Target, an MmcQ-like protein from Burkholderiaceae: MVQKNDVVDDWRAFCLSMPAAIEDMPFGPEVLVYKVAGKVFALLAWQDEPPRMNLKCEPNLALSLRQEYPSVTGGYHMNKKHWNTVQLDGVIDEETIQDWVRASYDLVYLSLPKKIQQQMLSMTYEV

Starting nanobody, numbered sequentially along the chain: DVQLVESGGGLVQPGGSLRLSCAASESIFRFFFIAWYRQGPGEQRELVAVIFSRRNIIYADSVKGRFTISRDNAKNMVYLLMSNLRPEDTAVYYCNRAGSGPWGQGTQVTVSS

Computed backbone of the complex, before any changes:
Amino acid sequence: MVQKNDVVDDWRAFCLSMPAAIEDMPFGPEVLVYKVAGKVFALLAWQDEPPRMNLKCEPNLALSLRQEYPSVTGGYHMNKKHWNTVQLDGVIDEETIQDWVRASYDLVYLSLPKKIQQQMLSMTYEV
Amino acid sequence: DVQLVESGGGLVQPGGSLRLSCAASESIFRFFFIAWYRQGPGEQRELVAVIFSRRNIIYADSVKGRFTISRDNAKNMVYLLMSNLRPEDTAVYYCNRAGSGPWGQGTQVTVSS
């Protein structure tokens, strides 16, 4: 049986597995913020029941996900056009949410200045 | 910058099929998701399908059961197989990294009325 703290720790580890990701607490310990090159790609409200994750999403896709998944809503305390909130309640499988974290990271990476993107490419290994 | 080039459009009768292709100029492994969009005359660009992984695919309700999106990372390709086409599927089709631009020229699909 998986406990809440194990679920939260698994999501923290996953977010930190993104290239050059860091964890920060700019709003205090209640929300964990994941950044790449100073830009936020995920927020984890780990004390919520269930825990929630805010992810950046293309606006048309964001609307489609909200229609498809009851556990997905407009970004809580975020720009709802570009951010979704995902309930980590076990209804949506982990692999699907992982894909959405990767998608959020990619959008943020693509928003970086091209010079920074190139510098990160040369630093982030060839796998 | 990675460029995505659409192809495979054409004129087809209602009920017909087409396969659209989206070719990437670089390895597609750096794209965690790729989407097809379409824009009909005088309409807003709308999402058609998104592929994150073989098991994580989203379709617009209007195309579910008729369209199939797939990707071939080795060939740097994403495909949209369109079946049972209807006049309302007439549009310019674009592939993109989930609408993040820049947009290509697209490929015209015309379903004869």

All structures and binding outcomes here were computed, and none came from experiment.

## Variant 1

Phe32Ala/Arg54Ser/Ser100Thr was predicted to bind far better than the starting design. In CDR1, Phe32 had rested on target Arg102 and Asp106. Alanine kept both contacts, reached target Ala103 and made a backbone hydrogen bond to Asp106, perhaps because the loop could sit closer. In CDR2, Arg54 had lacked a stable partner, whereas serine met target Glu95 and hydrogen-bonded to Asp99. Thr100 in CDR3 stayed peripheral.

Binder Asn56 gained a hydrogen bond to target Thr96, although binder Ser53 lost its bond to Asp99 and some CDR2 packing disappeared. The gain could not be assigned to one edit, and all three were carried forward as the current lead.

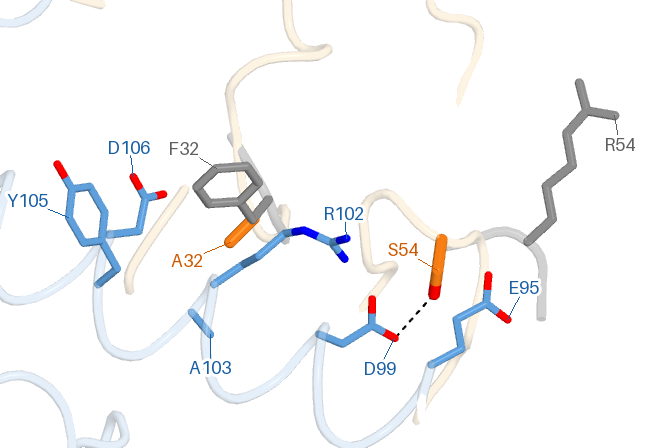
Phe32Ala and Arg54Ser near target Glu95, Asp99, Arg102 and Asp106, with old side chains gray, new ones orange and target residues blue. Only one of the repeated predictions is pictured each time, with dashes for its possible hydrogen bonds; a bond that most other predictions lack is treated as absent in the text.

## Variant 2

Ala32Pro/Phe33Leu, both in CDR1, ranked better than the current lead. Proline stayed against target Arg102, Ala103 and Asp106 but, having no amide hydrogen, gave up the backbone hydrogen bond. Leu33 only grazed target Leu61 and Ala103, where phenylalanine had made firm contact. These losses did not explain the gain, though proline may have usefully stiffened the loop. Both edits were kept.

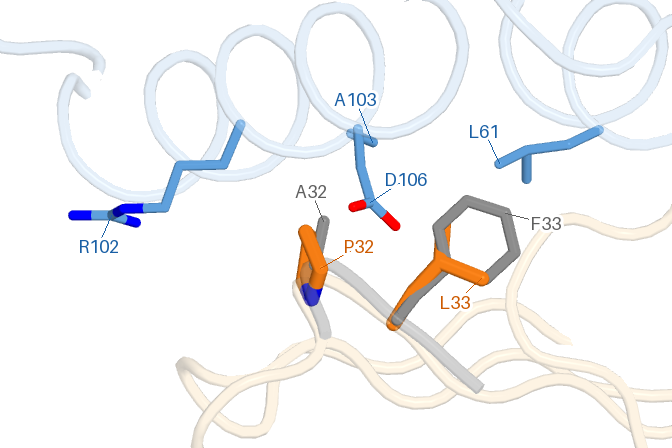
Ala32Pro and Phe33Leu beside target Leu61, Arg102, Ala103 and Asp106.

## Variant 3

Pro32Lys/Ser54Leu/Ala98Phe was strongly disfavored by the calculation. No reliable complex emerged, so only the old contacts offered clues. Leucine could not reproduce the Ser54 hydroxyl's bond to target Asp99, lysine brought positive charge toward target Arg102, and phenylalanine may have crowded CDR3 near target Leu107 and Leu110. The current lead was unchanged.

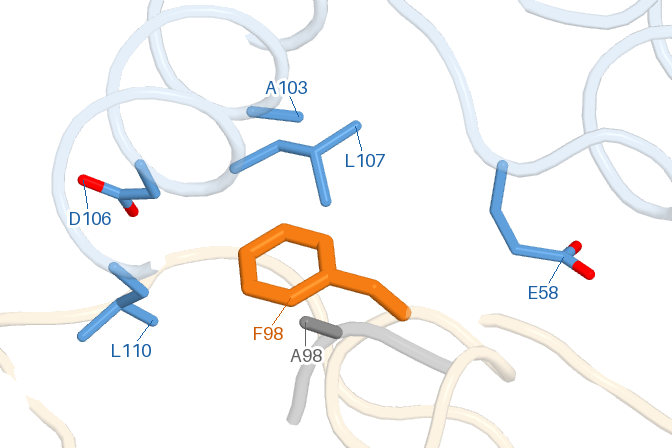
Ala98Phe with target Glu58, Asp106, Leu107 and Leu110.

## Variant 4

The CDR3 edits Arg97Val/Ala98Leu/Gly99His scored far below the current lead. Arg97 had formed a salt bridge with target Asp106 and leaned on Leu110, and valine did neither. Leu98 gained contact with target Asp106, Leu107 and Leu110, and His99 met target Glu58, which binder Tyr37 no longer reached. The added packing and new CDR2 hydrogen bonds apparently could not offset the losses.

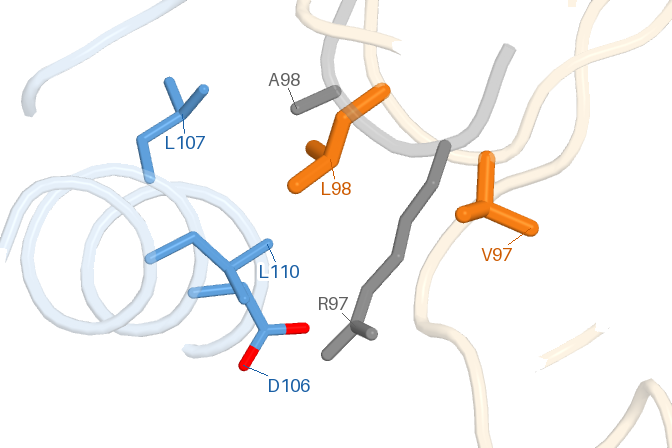
Arg97Val and Ala98Leu facing target Asp106, Leu107 and Leu110.

## Variant 5

Pro32Asn/Ile57Thr/Thr100Glu underperformed by a wide margin in silico. Asn32 kept target Arg102 but lost Ala103 and Asp106. Glu100 settled against target Leu107, putting a carboxylate on a nonpolar side chain, where shedding water is costly. Either change could have hurt. Position 57 in CDR2 had no lasting target contact before or after.

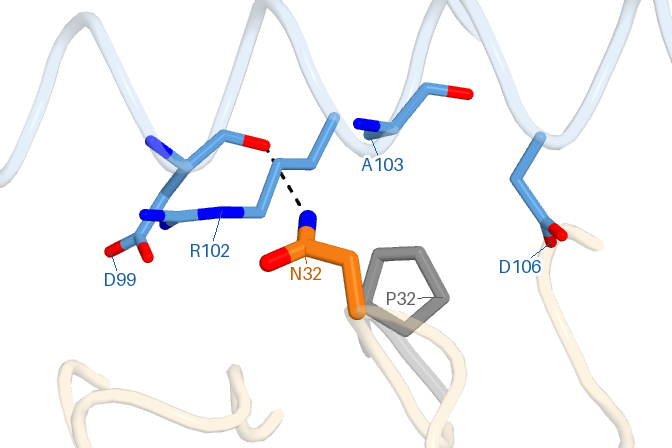
Pro32Asn with target Asp99, Arg102, Ala103 and Asp106.

## Variant 6

With Leu33Ile/Arg97Gln, predicted binding was far worse. Ile33 sat more firmly on target Ala103 than leucine had. Gln97 preserved the contact with target Leu110 but, being neutral, lost the salt bridge to Asp106. Framework Lys64 also lost its bridge to target Glu68. The missing charge pairs plausibly outweighed the closer CDR1 contact.

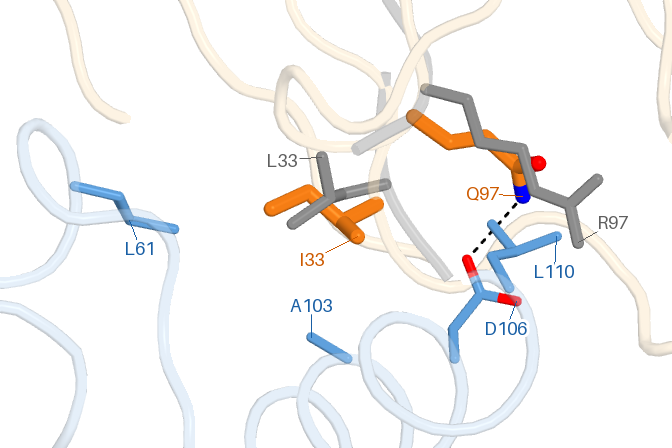
Leu33Ile and Arg97Gln near target Leu61, Ala103, Asp106 and Leu110.

## Variant 7

Arg30Gly/Ala98Leu/Thr100Asn ranked worse than the current lead. Glycine removed a light CDR1 contact with target Tyr125, and Asn100 brushed target Glu58 instead of Leu107. Leu98 again covered target Asp106, Leu107 and Leu110, while binder Arg97 lost its hold on Leu110. The larger residue may therefore have competed with its neighbor for the same surface.

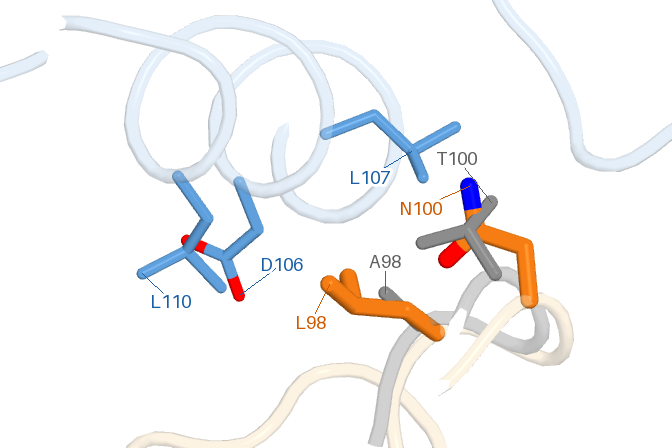
Ala98Leu and Thr100Asn alongside target Asp106, Leu107 and Leu110.

## Variant 8

Ser53Asn/Ile58Leu/Gly99Pro scored far below the current lead and could not be placed reliably on the target. Ile58 in CDR2 had rested on target Leu65, while Ser53 had skimmed target Asp99 and Arg102, and Gly99 target Glu58. Replacing flexible glycine with proline may have distorted CDR3, but the cause remained unresolved.

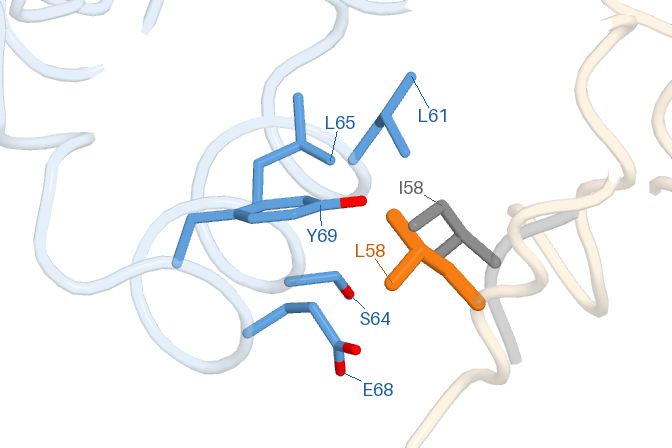
Ile58Leu with target Leu61, Ser64, Leu65 and Glu68.

## Variant 9

Pro32Asp/Arg97Lys was predicted to bind much worse. Asp32 recovered the backbone hydrogen bond to target Asp106, but lost packing against Ala103 and Asp106 and brought a like charge close to target Asp99. Lys97 reached target Leu110 without forming the salt bridge, suggesting that arginine's length and shape mattered as well as its charge. Binder Asp1 also lost its bridge to target Lys114.

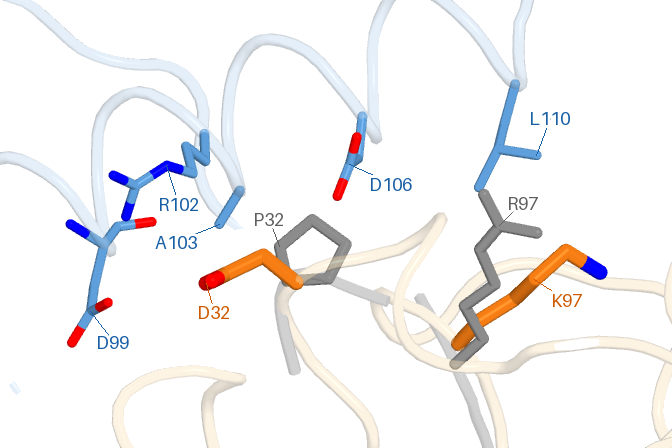
Pro32Asp and Arg97Lys near target Asp99, Arg102, Asp106 and Leu110.

## Variant 10

For Phe52Leu/Ile58Thr/Gly99Arg, the ranking was far worse and the binding geometry uncertain. Phe52 in CDR2 had lain against target Asp99 and Trp100, and Ile58 against Leu65. A smaller residue at 52 and a more polar one at 58 probably weakened this nonpolar patch, while arginine added considerable bulk to CDR3.

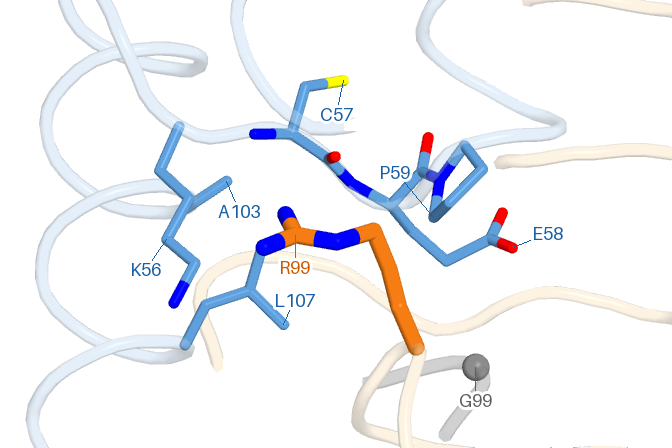
Gly99Arg laid onto the earlier design's pose, near target Lys56, Glu58 and Leu107.

## Variant 11

Leu33Ile/Val50Pro/Ser53Gly was heavily disfavored by the calculation. Ile33 and Pro50 firmed up light contacts with target Ala103 and Leu61, respectively, and Gly53 stayed marginally in touch with Asp99. Elsewhere, binder Tyr37, Ile58 and Lys64 lost their respective target partners Glu58, Leu65 and Glu68. Proline at the start of CDR2 may have disturbed the strand and shifted this side of the interface.

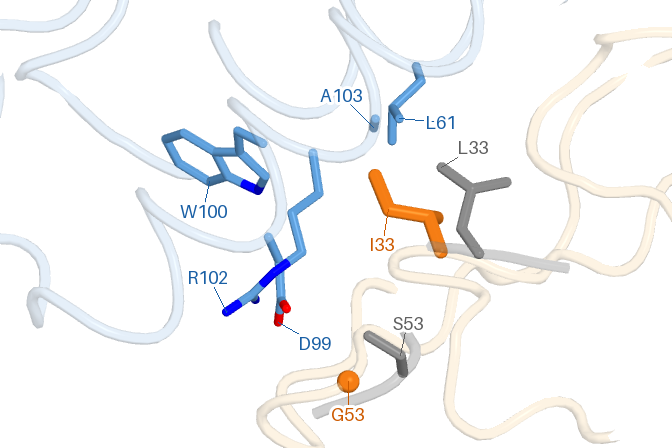
Leu33Ile and Ser53Gly with target Leu61, Asp99, Arg102 and Ala103.

## Variant 12

Pro32Lys/Ile58Val/Ala98Ser greatly underperformed in silico, yielding no trustworthy complex. Lysine may have been repelled by target Arg102, against which proline had rested. Valine offered target Leu65 less surface, and serine introduced a hydroxyl near target Leu107 and Leu110. None of these possible costs was isolated.

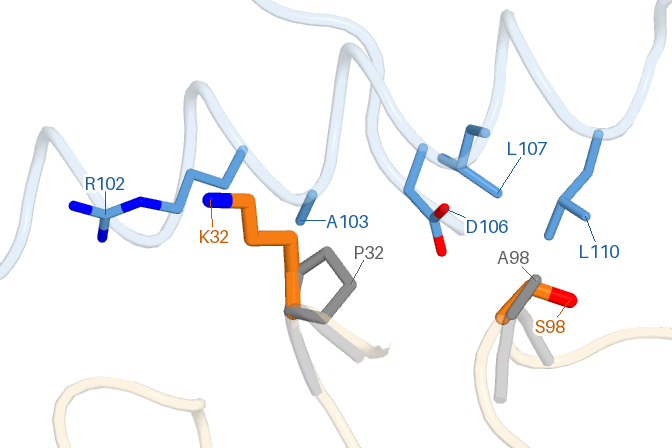
Pro32Lys and Ala98Ser overlaid on the earlier design's pose, with target Arg102, Asp106, Leu107 and Leu110.

## Variant 13

Pro32Tyr/Ile58Val/Thr100Leu ranked far worse than the current lead. Tyr32 retained proline's target partners, and Leu100 made fuller contact than threonine, meeting target Leu107 and Leu110. The visible loss was at binder position 58, where the shorter valine only grazed target Leu65 and its neighbors. That loss or the bulk of tyrosine may have contributed, but the contacts did not explain so large a drop.

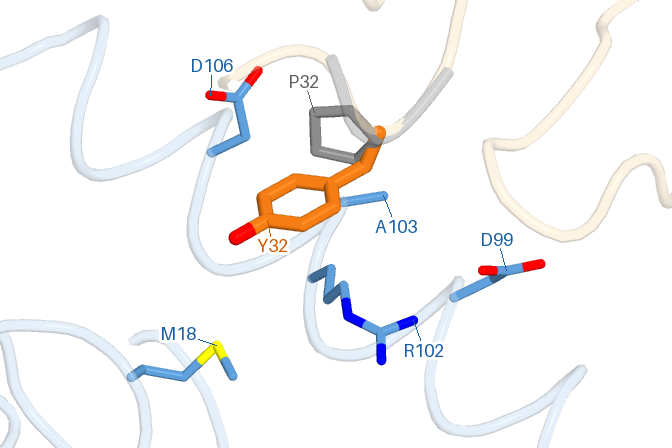
Pro32Tyr beside target Met18, Arg102, Ala103 and Asp106.

## Variant 14

With Pro32Asp/Ser54Thr/Ile57Thr, the design scored far below the current lead and had no dependable placement. Aspartate at 32 had approached target Asp99 in variant 9, so repulsion was again plausible. Thr54 retained a hydroxyl, but its extra methyl might have hindered the bond that serine had made to Asp99.

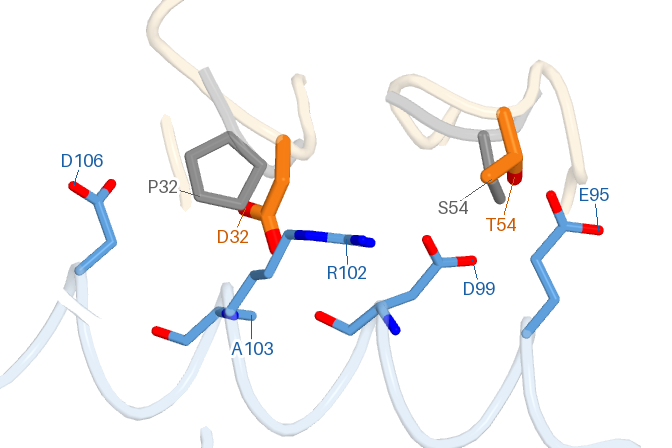
Pro32Asp and Ser54Thr laid onto the earlier design's pose, near target Glu95, Asp99, Arg102 and Asp106.

## Variant 15

Phe52Asn/Ile58Gly/Arg97Asn was predicted to bind far worse. The new contacts could not be established, but the edits removed the ring against target Trp100, the side chain against Leu65 and the charge paired with Asp106. This probably weakened the CDR2 and CDR3 anchors at once.

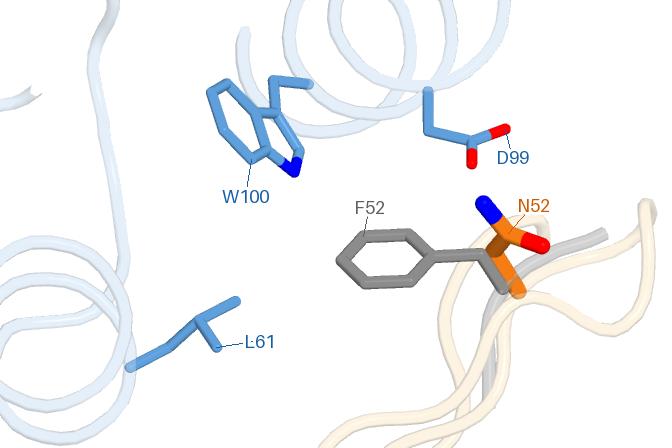
Phe52Asn superimposed on the earlier design's pose, with target Leu61, Asp99 and Trp100.

## Variant 16

Ser54Gly/Arg97Gly/Gly99Lys was strongly disfavored, and the calculation found no convincing binding mode. The glycines removed the side chains that had hydrogen-bonded to target Asp99 and paired with Asp106, and may also have loosened both loops. A lysine farther along CDR3 was evidently not enough to compensate.

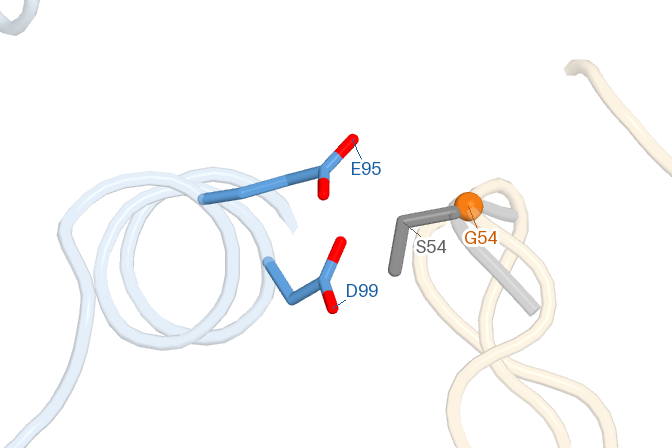
Ser54Gly overlaid on the earlier design's pose, beside target Glu95 and Asp99.

## Variant 17

Ser54Lys/Ile58Arg/Ala98Trp ranked much worse, with its position on the target unresolved. Positive charges might have seemed suited to target Glu95, Asp99 and Glu68, but they replaced a compact hydrogen-bonding residue and the nonpolar partner of target Leu65. Tryptophan may also have been too large for alanine's place in CDR3.

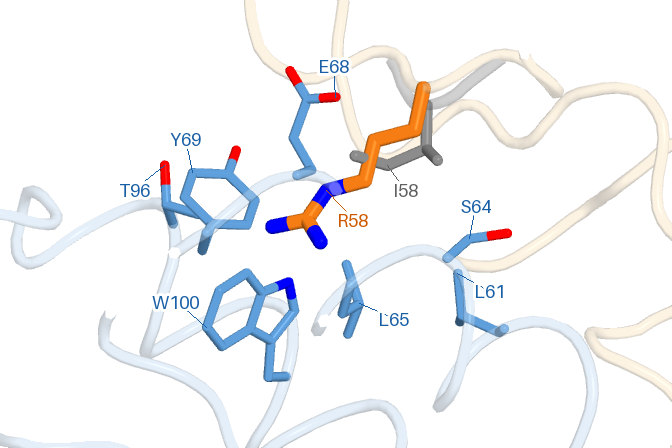
Ile58Arg laid onto the earlier design's pose, near target Leu61, Leu65, Glu68 and Tyr69.

## Variant 18

Phe52Tyr/Arg97Trp/Gly99Phe substantially underperformed the current lead in silico. Tyr52 kept the ring's contacts with target Asp99 and Trp100 and added a hydrogen bond to Trp100, and its CDR2 neighbors gained hydrogen bonds too. Trp97 covered target Leu110 but lost the salt bridge to Asp106. Phe99 met target Glu58 as binder Tyr37 lost it. As in variant 4, the CDR3 changes seemed to outweigh gains in CDR2.

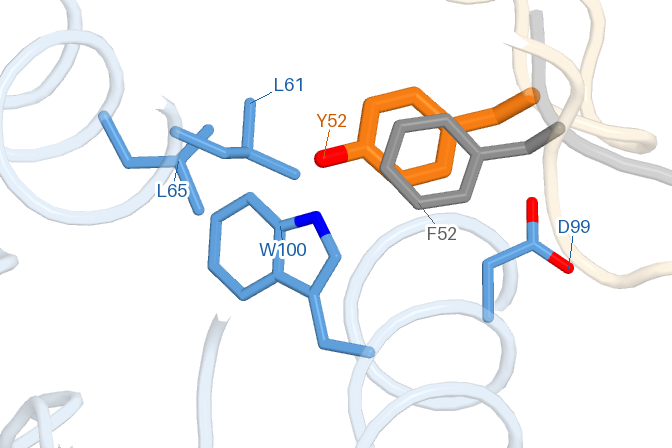
Phe52Tyr with target Leu61, Leu65, Asp99 and Trp100.

## Variant 19

Pro32Ala/Phe52Tyr/Ile58Phe was predicted to bind better than the current lead. Ala32 kept proline's contacts and restored the backbone hydrogen bond to target Asp106. Tyr52 again hydrogen-bonded to target Trp100, this time with binder Arg97 intact. Where isoleucine had rested on target Leu65, the broader Phe58 ring spanned Leu61, Ser64, Leu65 and Glu68 along one helix face.

Binder Arg30 and Val50 also settled against target Tyr125 and Leu61, respectively, and binder Asn56 gained a hydrogen bond to target Glu95. Each edit plausibly helped, although none was tested alone, and all three were kept.

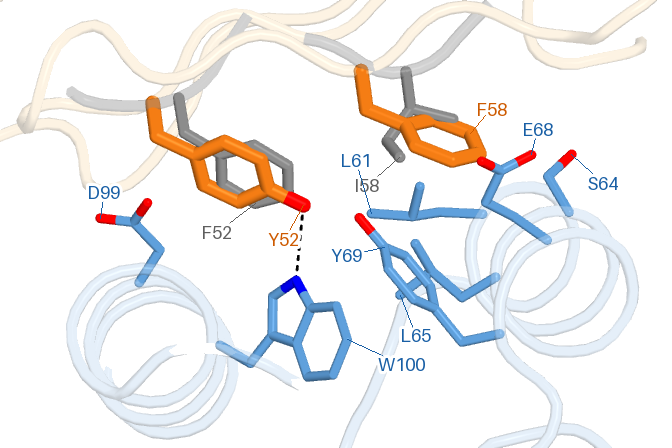
Phe52Tyr and Ile58Phe with target Leu61, Ser64, Leu65, Glu68, Asp99 and Trp100.

## Final design

Variant 19 was the best overall and ranked far better than the start. It carried Phe32Ala/Phe33Leu/Phe52Tyr/Arg54Ser/Ile58Phe/Ser100Thr, and its interface was predicted with confidence.

Final sequence: DVQLVESGGGLVQPGGSLRLSCAASESIFRFALIAWYRQGPGEQRELVAVIYSSRNIFYADSVKGRFTISRDNAKNMVYLLMSNLRPEDTAVYYCNRAGTGPWGQGTQVTVSS

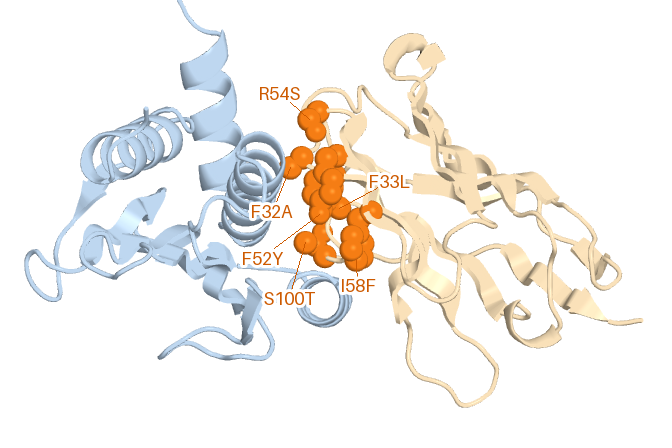
The final complex, with the target pale blue, the binder pale orange and side chains that differ from the start as orange spheres.

## What the predictions favored

The predictions favored a compact residue, alanine or proline, at binder position 32 against target Arg102, Ala103 and Asp106. In CDR2 they favored aromatic rings, with Tyr52 against target Trp100 and Phe58 across the helix bearing Leu61 and Leu65. Small polar side chains, Ser54 and Asn56, suited the target's acidic Glu95 and Asp99.

In CDR3, every lead retained Arg97, which in the final design paired with target Asp106 while resting on Leu110. Every variant that replaced it ranked far worse, though always with other edits present. The modestly sized Ala98 and Thr100 were enough to meet target Leu107. The framework completed the interface, with Tyr37 on target Glu58, Leu47 on target Asn60 and Leu61, and Lys64 paired with target Glu68.

The calculation disfavored variants with charged, polar or bulky residues at binder position 32, smaller or polar ones at 58, no ring at 52, or larger residues at 98 and 99. These patterns all came from combined edits. Added contacts did not improve predicted binding when the Arg97 salt bridge or the packing at position 58 was lost.